# Fitting a minibinder to a bacterial thiol-disulfide oxidoreductase

An oily protein surface poses a chemical problem: burying it is favorable, but nonpolar groups offer few directional cues to hold a partner in one orientation. Our site, on a bacterial thiol-disulfide oxidoreductase, is such a surface, mostly helical and rich in phenylalanine and isoleucine. The starting design is a 69-residue helical minibinder.

Target sequence: MNNFDKRPLLIYDGECQFCIKWANKFKISTGDHVTFIPLQNIPLDFSYVTRAACLKSVHFINIDDKTSKGAEAIFQLFYSSNKARIFFILYKWIPPFRFISELIYSWIARNRHLFS

Starting binder: DEEEKKFIKKHIKEVVKVGEELIDEDDEEGKEALKNFEKIAKEELKKSPKKALALVIAAANYDFLKILA

Predicted complex (target, then binder):
Amino acid sequence: MNNFDKRPLLIYDGECQFCIKWANKFKISTGDHVTFIPLQNIPLDFSYVTRAACLKSVHFINIDDKTSKGAEAIFQLFYSSNKARIFFILYKWIPPFRFISELIYSWIARNRHLFS
Amino acid sequence: DEEEKKFIKKHIKEVVKVGEELIDEDDEEGKEALKNFEKIAKEELKKSPKKALALVIAAANYDFLKILA
């Protein structure tokens, strides 16, 4: 079974040093419950997400094959691993938290050169 | 109304737990700030659930920023 067929799956940019350090930190936190794969290793005909979309933001594919991106993907990662589940609960039910969380993610992603 | 208070009370505790995991063991100012947040949020919950919720939202977003950065 190829790694991109496993679930839950987190897809990150394997050519971004900030993204690699980030992914390695969360691998330790989630253990073997989540498969982490660089977007460079997904097939070009991958039906769930495109490589272009994964270049813009991190993506998470849950055990039911539903996808999420950005801050939602990170909160789903934590929720699926029984870690910091409060984030996804607030994201789901509290619109101001949802909005601000995606702004924070977008700001960090656009300015990742400041964190490498 | 009582369901709202239960929701907020539970999440005050969970935000504090996440914050404790993010604070370095030698960051005494951070530890004290977290204790003060919990005290203030619990007191506000008795008076105004809306203000207590706003405090929870702000603290959770700060925790998320620290995780990403």

All structures and binding effects here are computed, and confirming them would take experiments. Each step makes a mutation in the best design so far, called the reference.

## Step 1: N61F

Does phenylalanine suit binder position 61, in helix 3? The starting design has no reliable placement on the target, so N61's partners are unknown.

N61F ranks lower and is dropped. The variant cannot be placed reliably either, leaving no contacts to explain why.

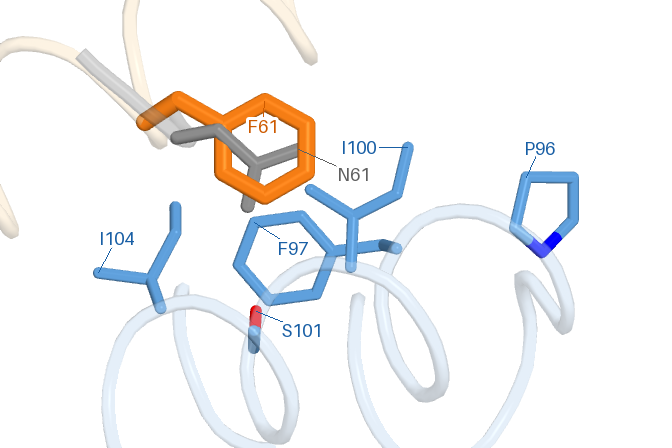
N61F near target F97, I100, S101 and I104, with the old side chain gray, the new one orange and target residues blue. Only one of the repeated predictions is pictured each time, with dashes for its possible hydrogen bonds; the discussion ignores those that don't recur across predictions.

## Step 2: L68M

What happens when binder L68, late in helix 3 and without known contacts, becomes a more flexible methionine?

The mutation is predicted to be neutral. The binding geometry remains uncertain, and the reference keeps leucine.

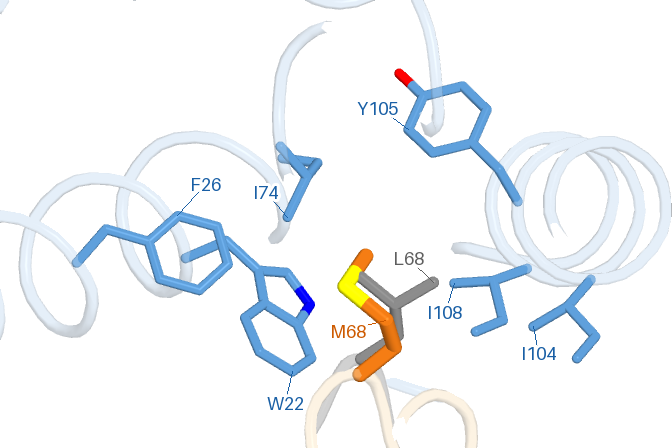
L68M beside target W22, I74, Y105 and I108.

## Step 3: A60G

How does the design respond to losing the methyl group of binder A60, another helix 3 residue with unassigned partners?

A60G is a poorer predicted binder and is set aside. Its placement is still unresolved, though glycine's flexibility may weaken the helix.

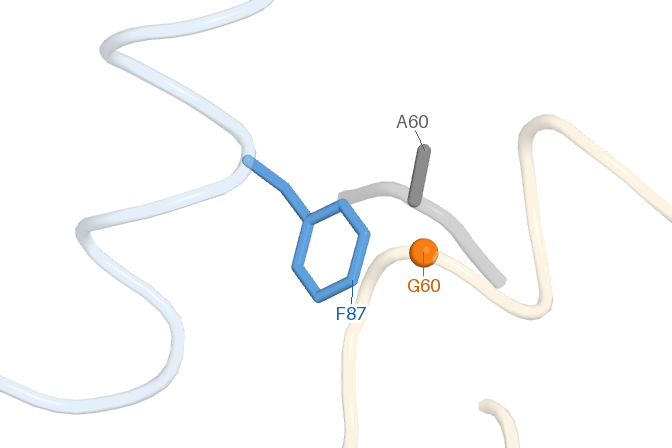
A60G near target F87, with the old binder laid onto the new pose.

## Step 4: K10F

What if binder K10, in helix 1 and also without defined contacts, trades its charge for an aromatic ring?

K10F ranks higher and becomes the reference. The binder now has a credible placement, yet F10 makes no consistent contact with the target. The benefit may be indirect, perhaps through the binder's own packing.

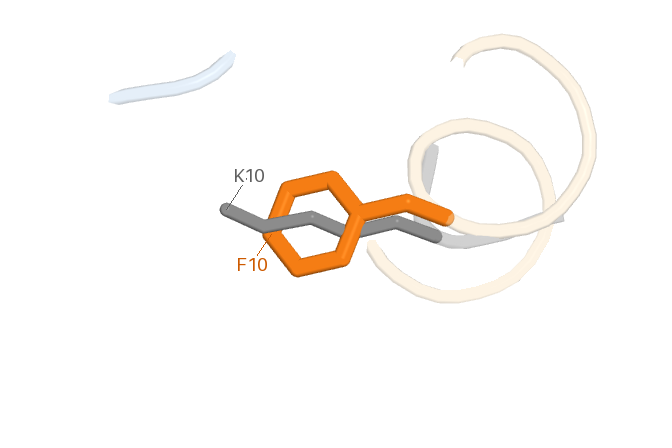
K10F, with no target residue close enough to be drawn.

## Step 5: A60P

In the new reference, binder A60 rests against target F97. How does proline fare there?

By the model, this variant is far less likely to bind, so alanine stays. The complex loses its well-defined arrangement. Proline lacks the backbone NH needed for helical hydrogen bonding and probably distorts helix 3.

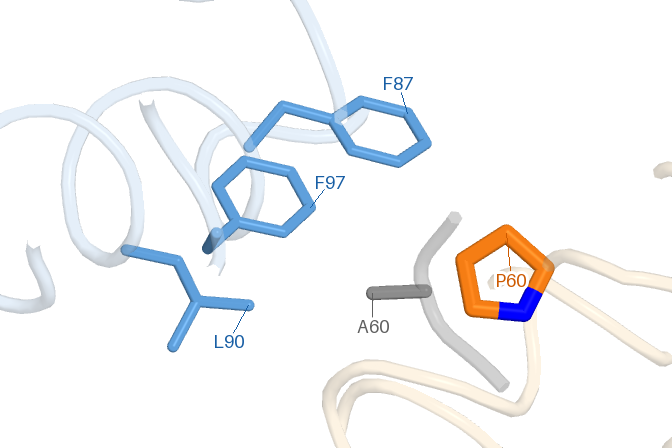
A60P near target F87, L90 and F97, with the variant laid onto the earlier design's pose.

## Step 6: H11L

Binder H11, in helix 1, lies against target I86 and L90. What does replacing it with leucine do?

H11L is expected to enhance affinity and joins K10F in the reference. L11 touches the same residues, while binder V15 loses contact with target I86. A nonpolar side chain plausibly suits these aliphatic neighbors better than histidine's polar ring.

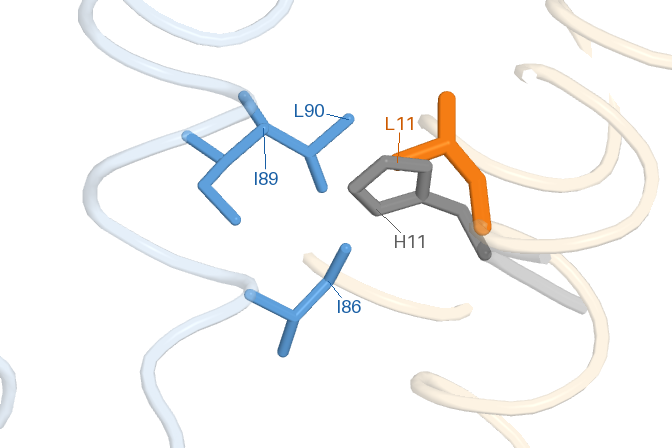
H11L alongside target I86, I89 and L90.

## Step 7: V18A

Further along helix 1, binder V18 meets target A84 and F87. What comes of trimming it to alanine?

V18A ranks far higher and is carried forward. A18 keeps both partners, binder E21 gains a hydrogen bond to the backbone of target A84, and binder L22 now reaches target F78 and A84. Meanwhile binder F7, L11 and L53 lose touch with target I89, I86 and I94, respectively.

The smaller side chain may let this end of the helix settle closer to the target's loop. Alanine also favors helices more than valine does.

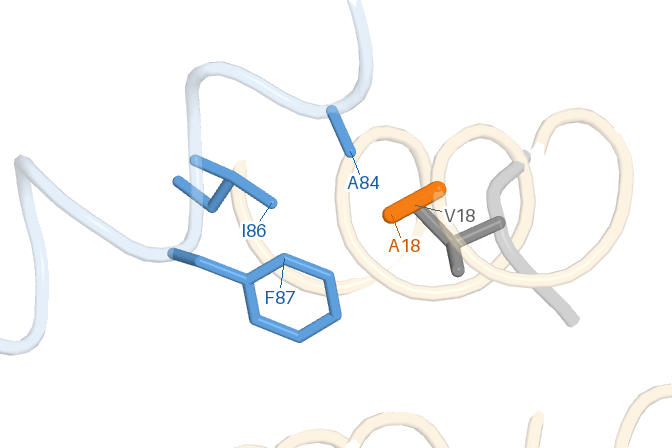
V18A facing target A84, I86 and F87.

## Step 8: I67F

Binder I67, in helix 3, nestles among target F26, F78 and F87 and makes a backbone hydrogen bond to target K25. Does another phenylalanine belong in this cluster?

The mutation is predicted to be deleterious and is not kept. F67 retains the hydrogen bond and adds packing against target W22 and K25, but leaves target F87, which binder L22 and A60 now touch. The rigid ring may fit this space less well than branched isoleucine.

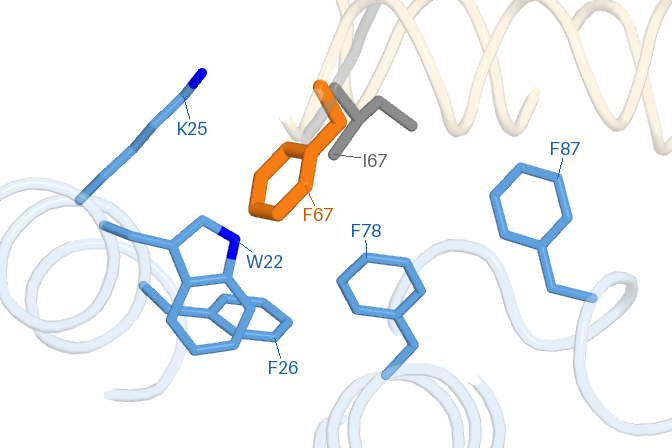
I67F among target W22, K25, F26, F78 and F87.

## Step 9: N61F

Binder N61 now has identifiable partners: it contacts target F97, I100 and I104 and hydrogen-bonds to the backbone of target S101. How does phenylalanine do in this setting?

The variant is a far poorer predicted binder, and asparagine remains. F61 keeps the nonpolar contacts but loses the hydrogen bond. Binder A18, I57 and L68 also part from target F87, F97 and Y105, respectively, although helix 1 gains contacts with target I86 and K83. Asparagine probably supplies a compact polar anchor that a bulky ring cannot replace.

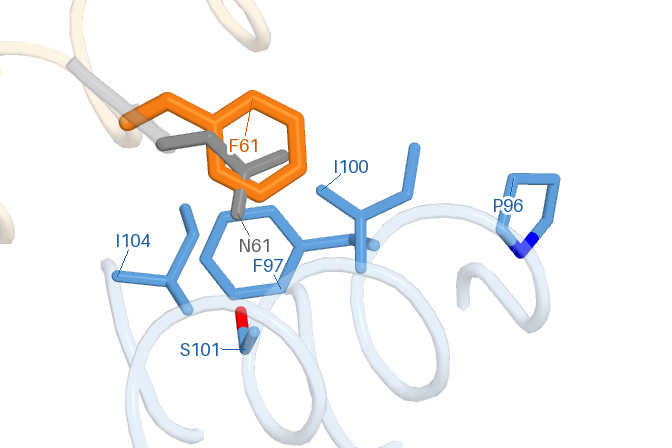
N61F next to target F97, I100, S101 and I104.

## Step 10: L68M

Binder L68 now sits among target W22, I74, Y105 and I108. Does methionine make a difference here?

L68M ranks about level with the reference, which is unchanged. M68 has the same partners, suggesting that this patch accepts either similarly sized hydrophobic side chain.

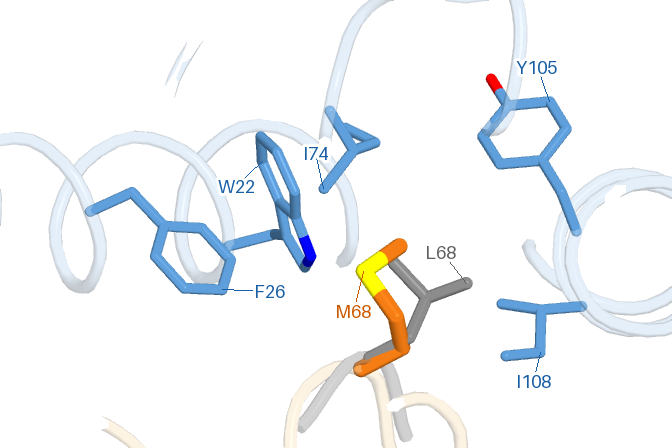
L68M with target W22, I74, Y105 and I108.

## Step 11: A60G

With binder A60 lying against target F97 in the current reference, what is the effect of glycine?

A60G is expected to reduce affinity sharply and is discarded. The binder can no longer be placed with confidence. Losing the methyl contact may matter, but glycine and proline both disfavor helices, so backbone stability is a plausible common explanation.

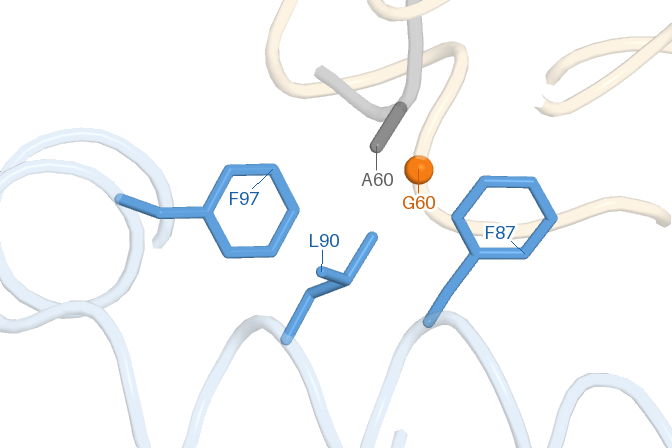
A60G near target F87, L90 and F97.

## Step 12: D63L

Binder D63, in helix 3, holds a charged side chain against target F87. What changes with a nonpolar leucine?

Predicted binding is about the same, so aspartate stays. L63 still touches target F87, which gains binder L22 as a partner but loses A18 and I67. Binder L11 and V15 regain target I86, while the salt bridge from binder D24 to target K25 disappears. These gains and losses may cancel.

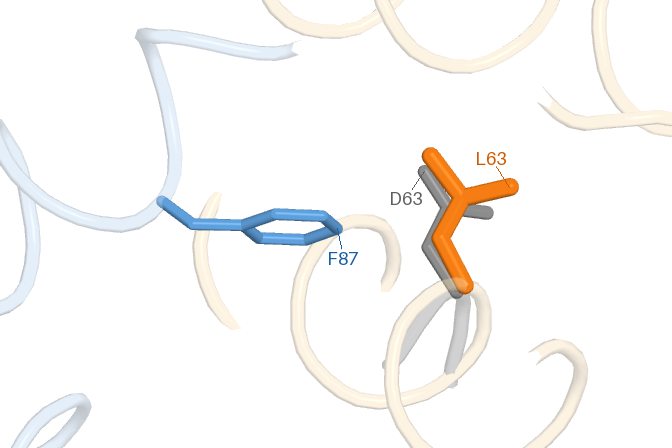
D63L beside target F87.

## Step 13: L22F

Binder L22, in helix 1, leans on target F78 and A84. Is phenylalanine a match for that spot?

L22F ranks lower and is not adopted. F22 keeps both partners and adds target K83, but binder D24 loses its salt bridge to target K25. Accommodating the ring may shift the binder's adjoining loop.

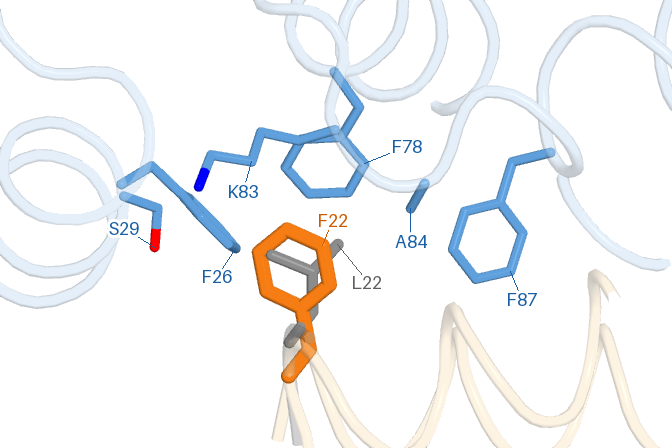
L22F near target F78, K83 and A84.

## Step 14: E43K

Binder E43, in helix 2, has no lasting contact with the target. Does reversing its charge matter?

E43K is predicted to be neutral, and the reference keeps glutamate. Lysine does not engage the target either, which probably explains the indifference.

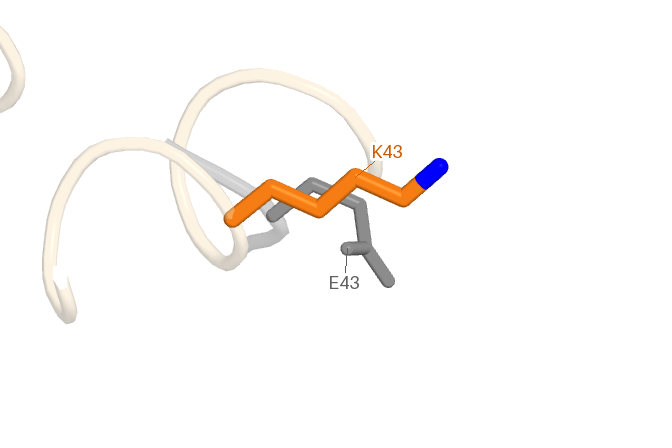
E43K, with no target residue near enough to show.

## Step 15: L22Y

What about tyrosine, a ring with a hydroxyl group, where binder L22 meets target F78 and A84?

The model makes this variant far less likely to bind, so leucine stays. Y22 hydrogen-bonds to target S29 and touches target K83 and A84, but gives up F78. The new polar bond apparently cannot repay the lost hydrophobic fit.

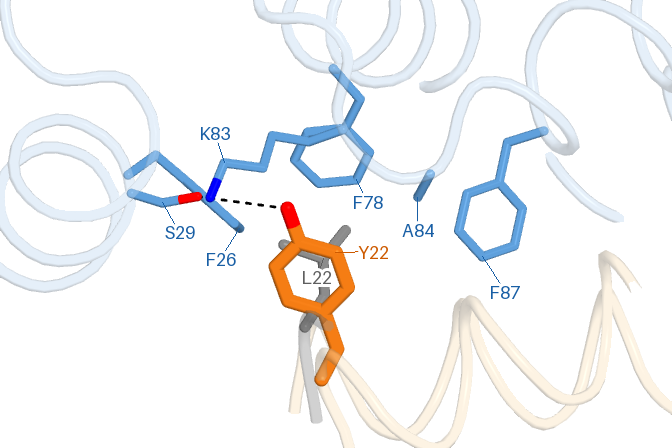
L22Y among target S29, F78, K83 and A84.

## Step 16: L22W

How does tryptophan, the largest side chain, compare with binder L22 against target F78 and A84?

L22W is a poorer predicted binder, leaving the reference unchanged. The new ring reaches target F26, S29, F78 and K83 but loses A84. All three aromatic replacements rank below leucine, suggesting that its compact, branched shape matters more than a wider reach.

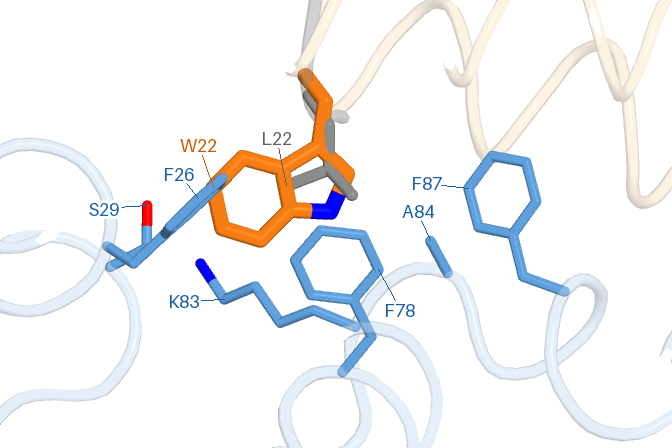
Binder mutation L22W with target F26, S29, F78, K83 and A84.

## The resulting design: K10F+H11L+V18A

The best design overall carries K10F+H11L+V18A, all in helix 1, and ranks far higher than the start, with a confidently predicted interface.

Final binder: DEEEKKFIKFLIKEVVKAGEELIDEDDEEGKEALKNFEKIAKEELKKSPKKALALVIAAANYDFLKILA

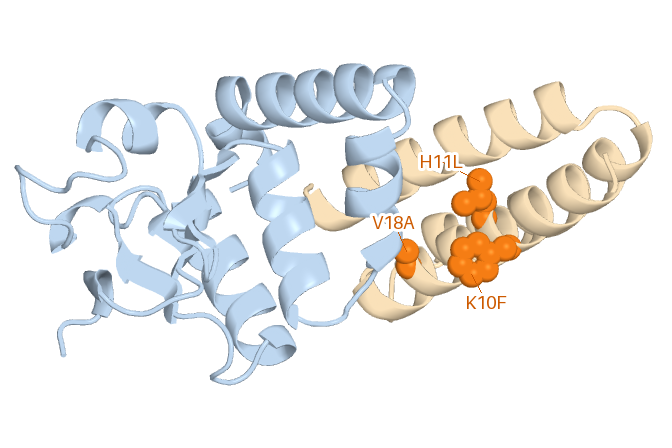
The final complex, with the target pale blue, the binder pale orange and the side chains changed by K10F+H11L+V18A as orange spheres.

## What this target wants from a binder

The predictions favor a largely hydrophobic face on helix 3. Binder I57 covers target I94 and F97, binder F64 sits among target A71, I74, F75, S101 and I104, and binder L65 meets target I104 and I108, though no mutation tests these positions. Alanine is preferred at binder position 60 and isoleucine at 67, while 68 accepts leucine or methionine. Amid these oily contacts, position 61 favors asparagine, which hydrogen-bonds to the target backbone.

On helix 1, the model prefers a small alanine at 18 and leucine at 22, beside target A84, whose backbone bonds to binder E21. Phenylalanine at 10 and leucine at 11 are also favored, although neither steadily touches the target in the final complex. Binder D24 adds a salt bridge to target K25, of uncertain importance.

The predictions argue against glycine or proline at binder position 60, aromatic rings at 22, and phenylalanine at 61 or 67. Rich as this target is in aromatic residues, the modelled interface favors compact side chains on intact helices at these positions.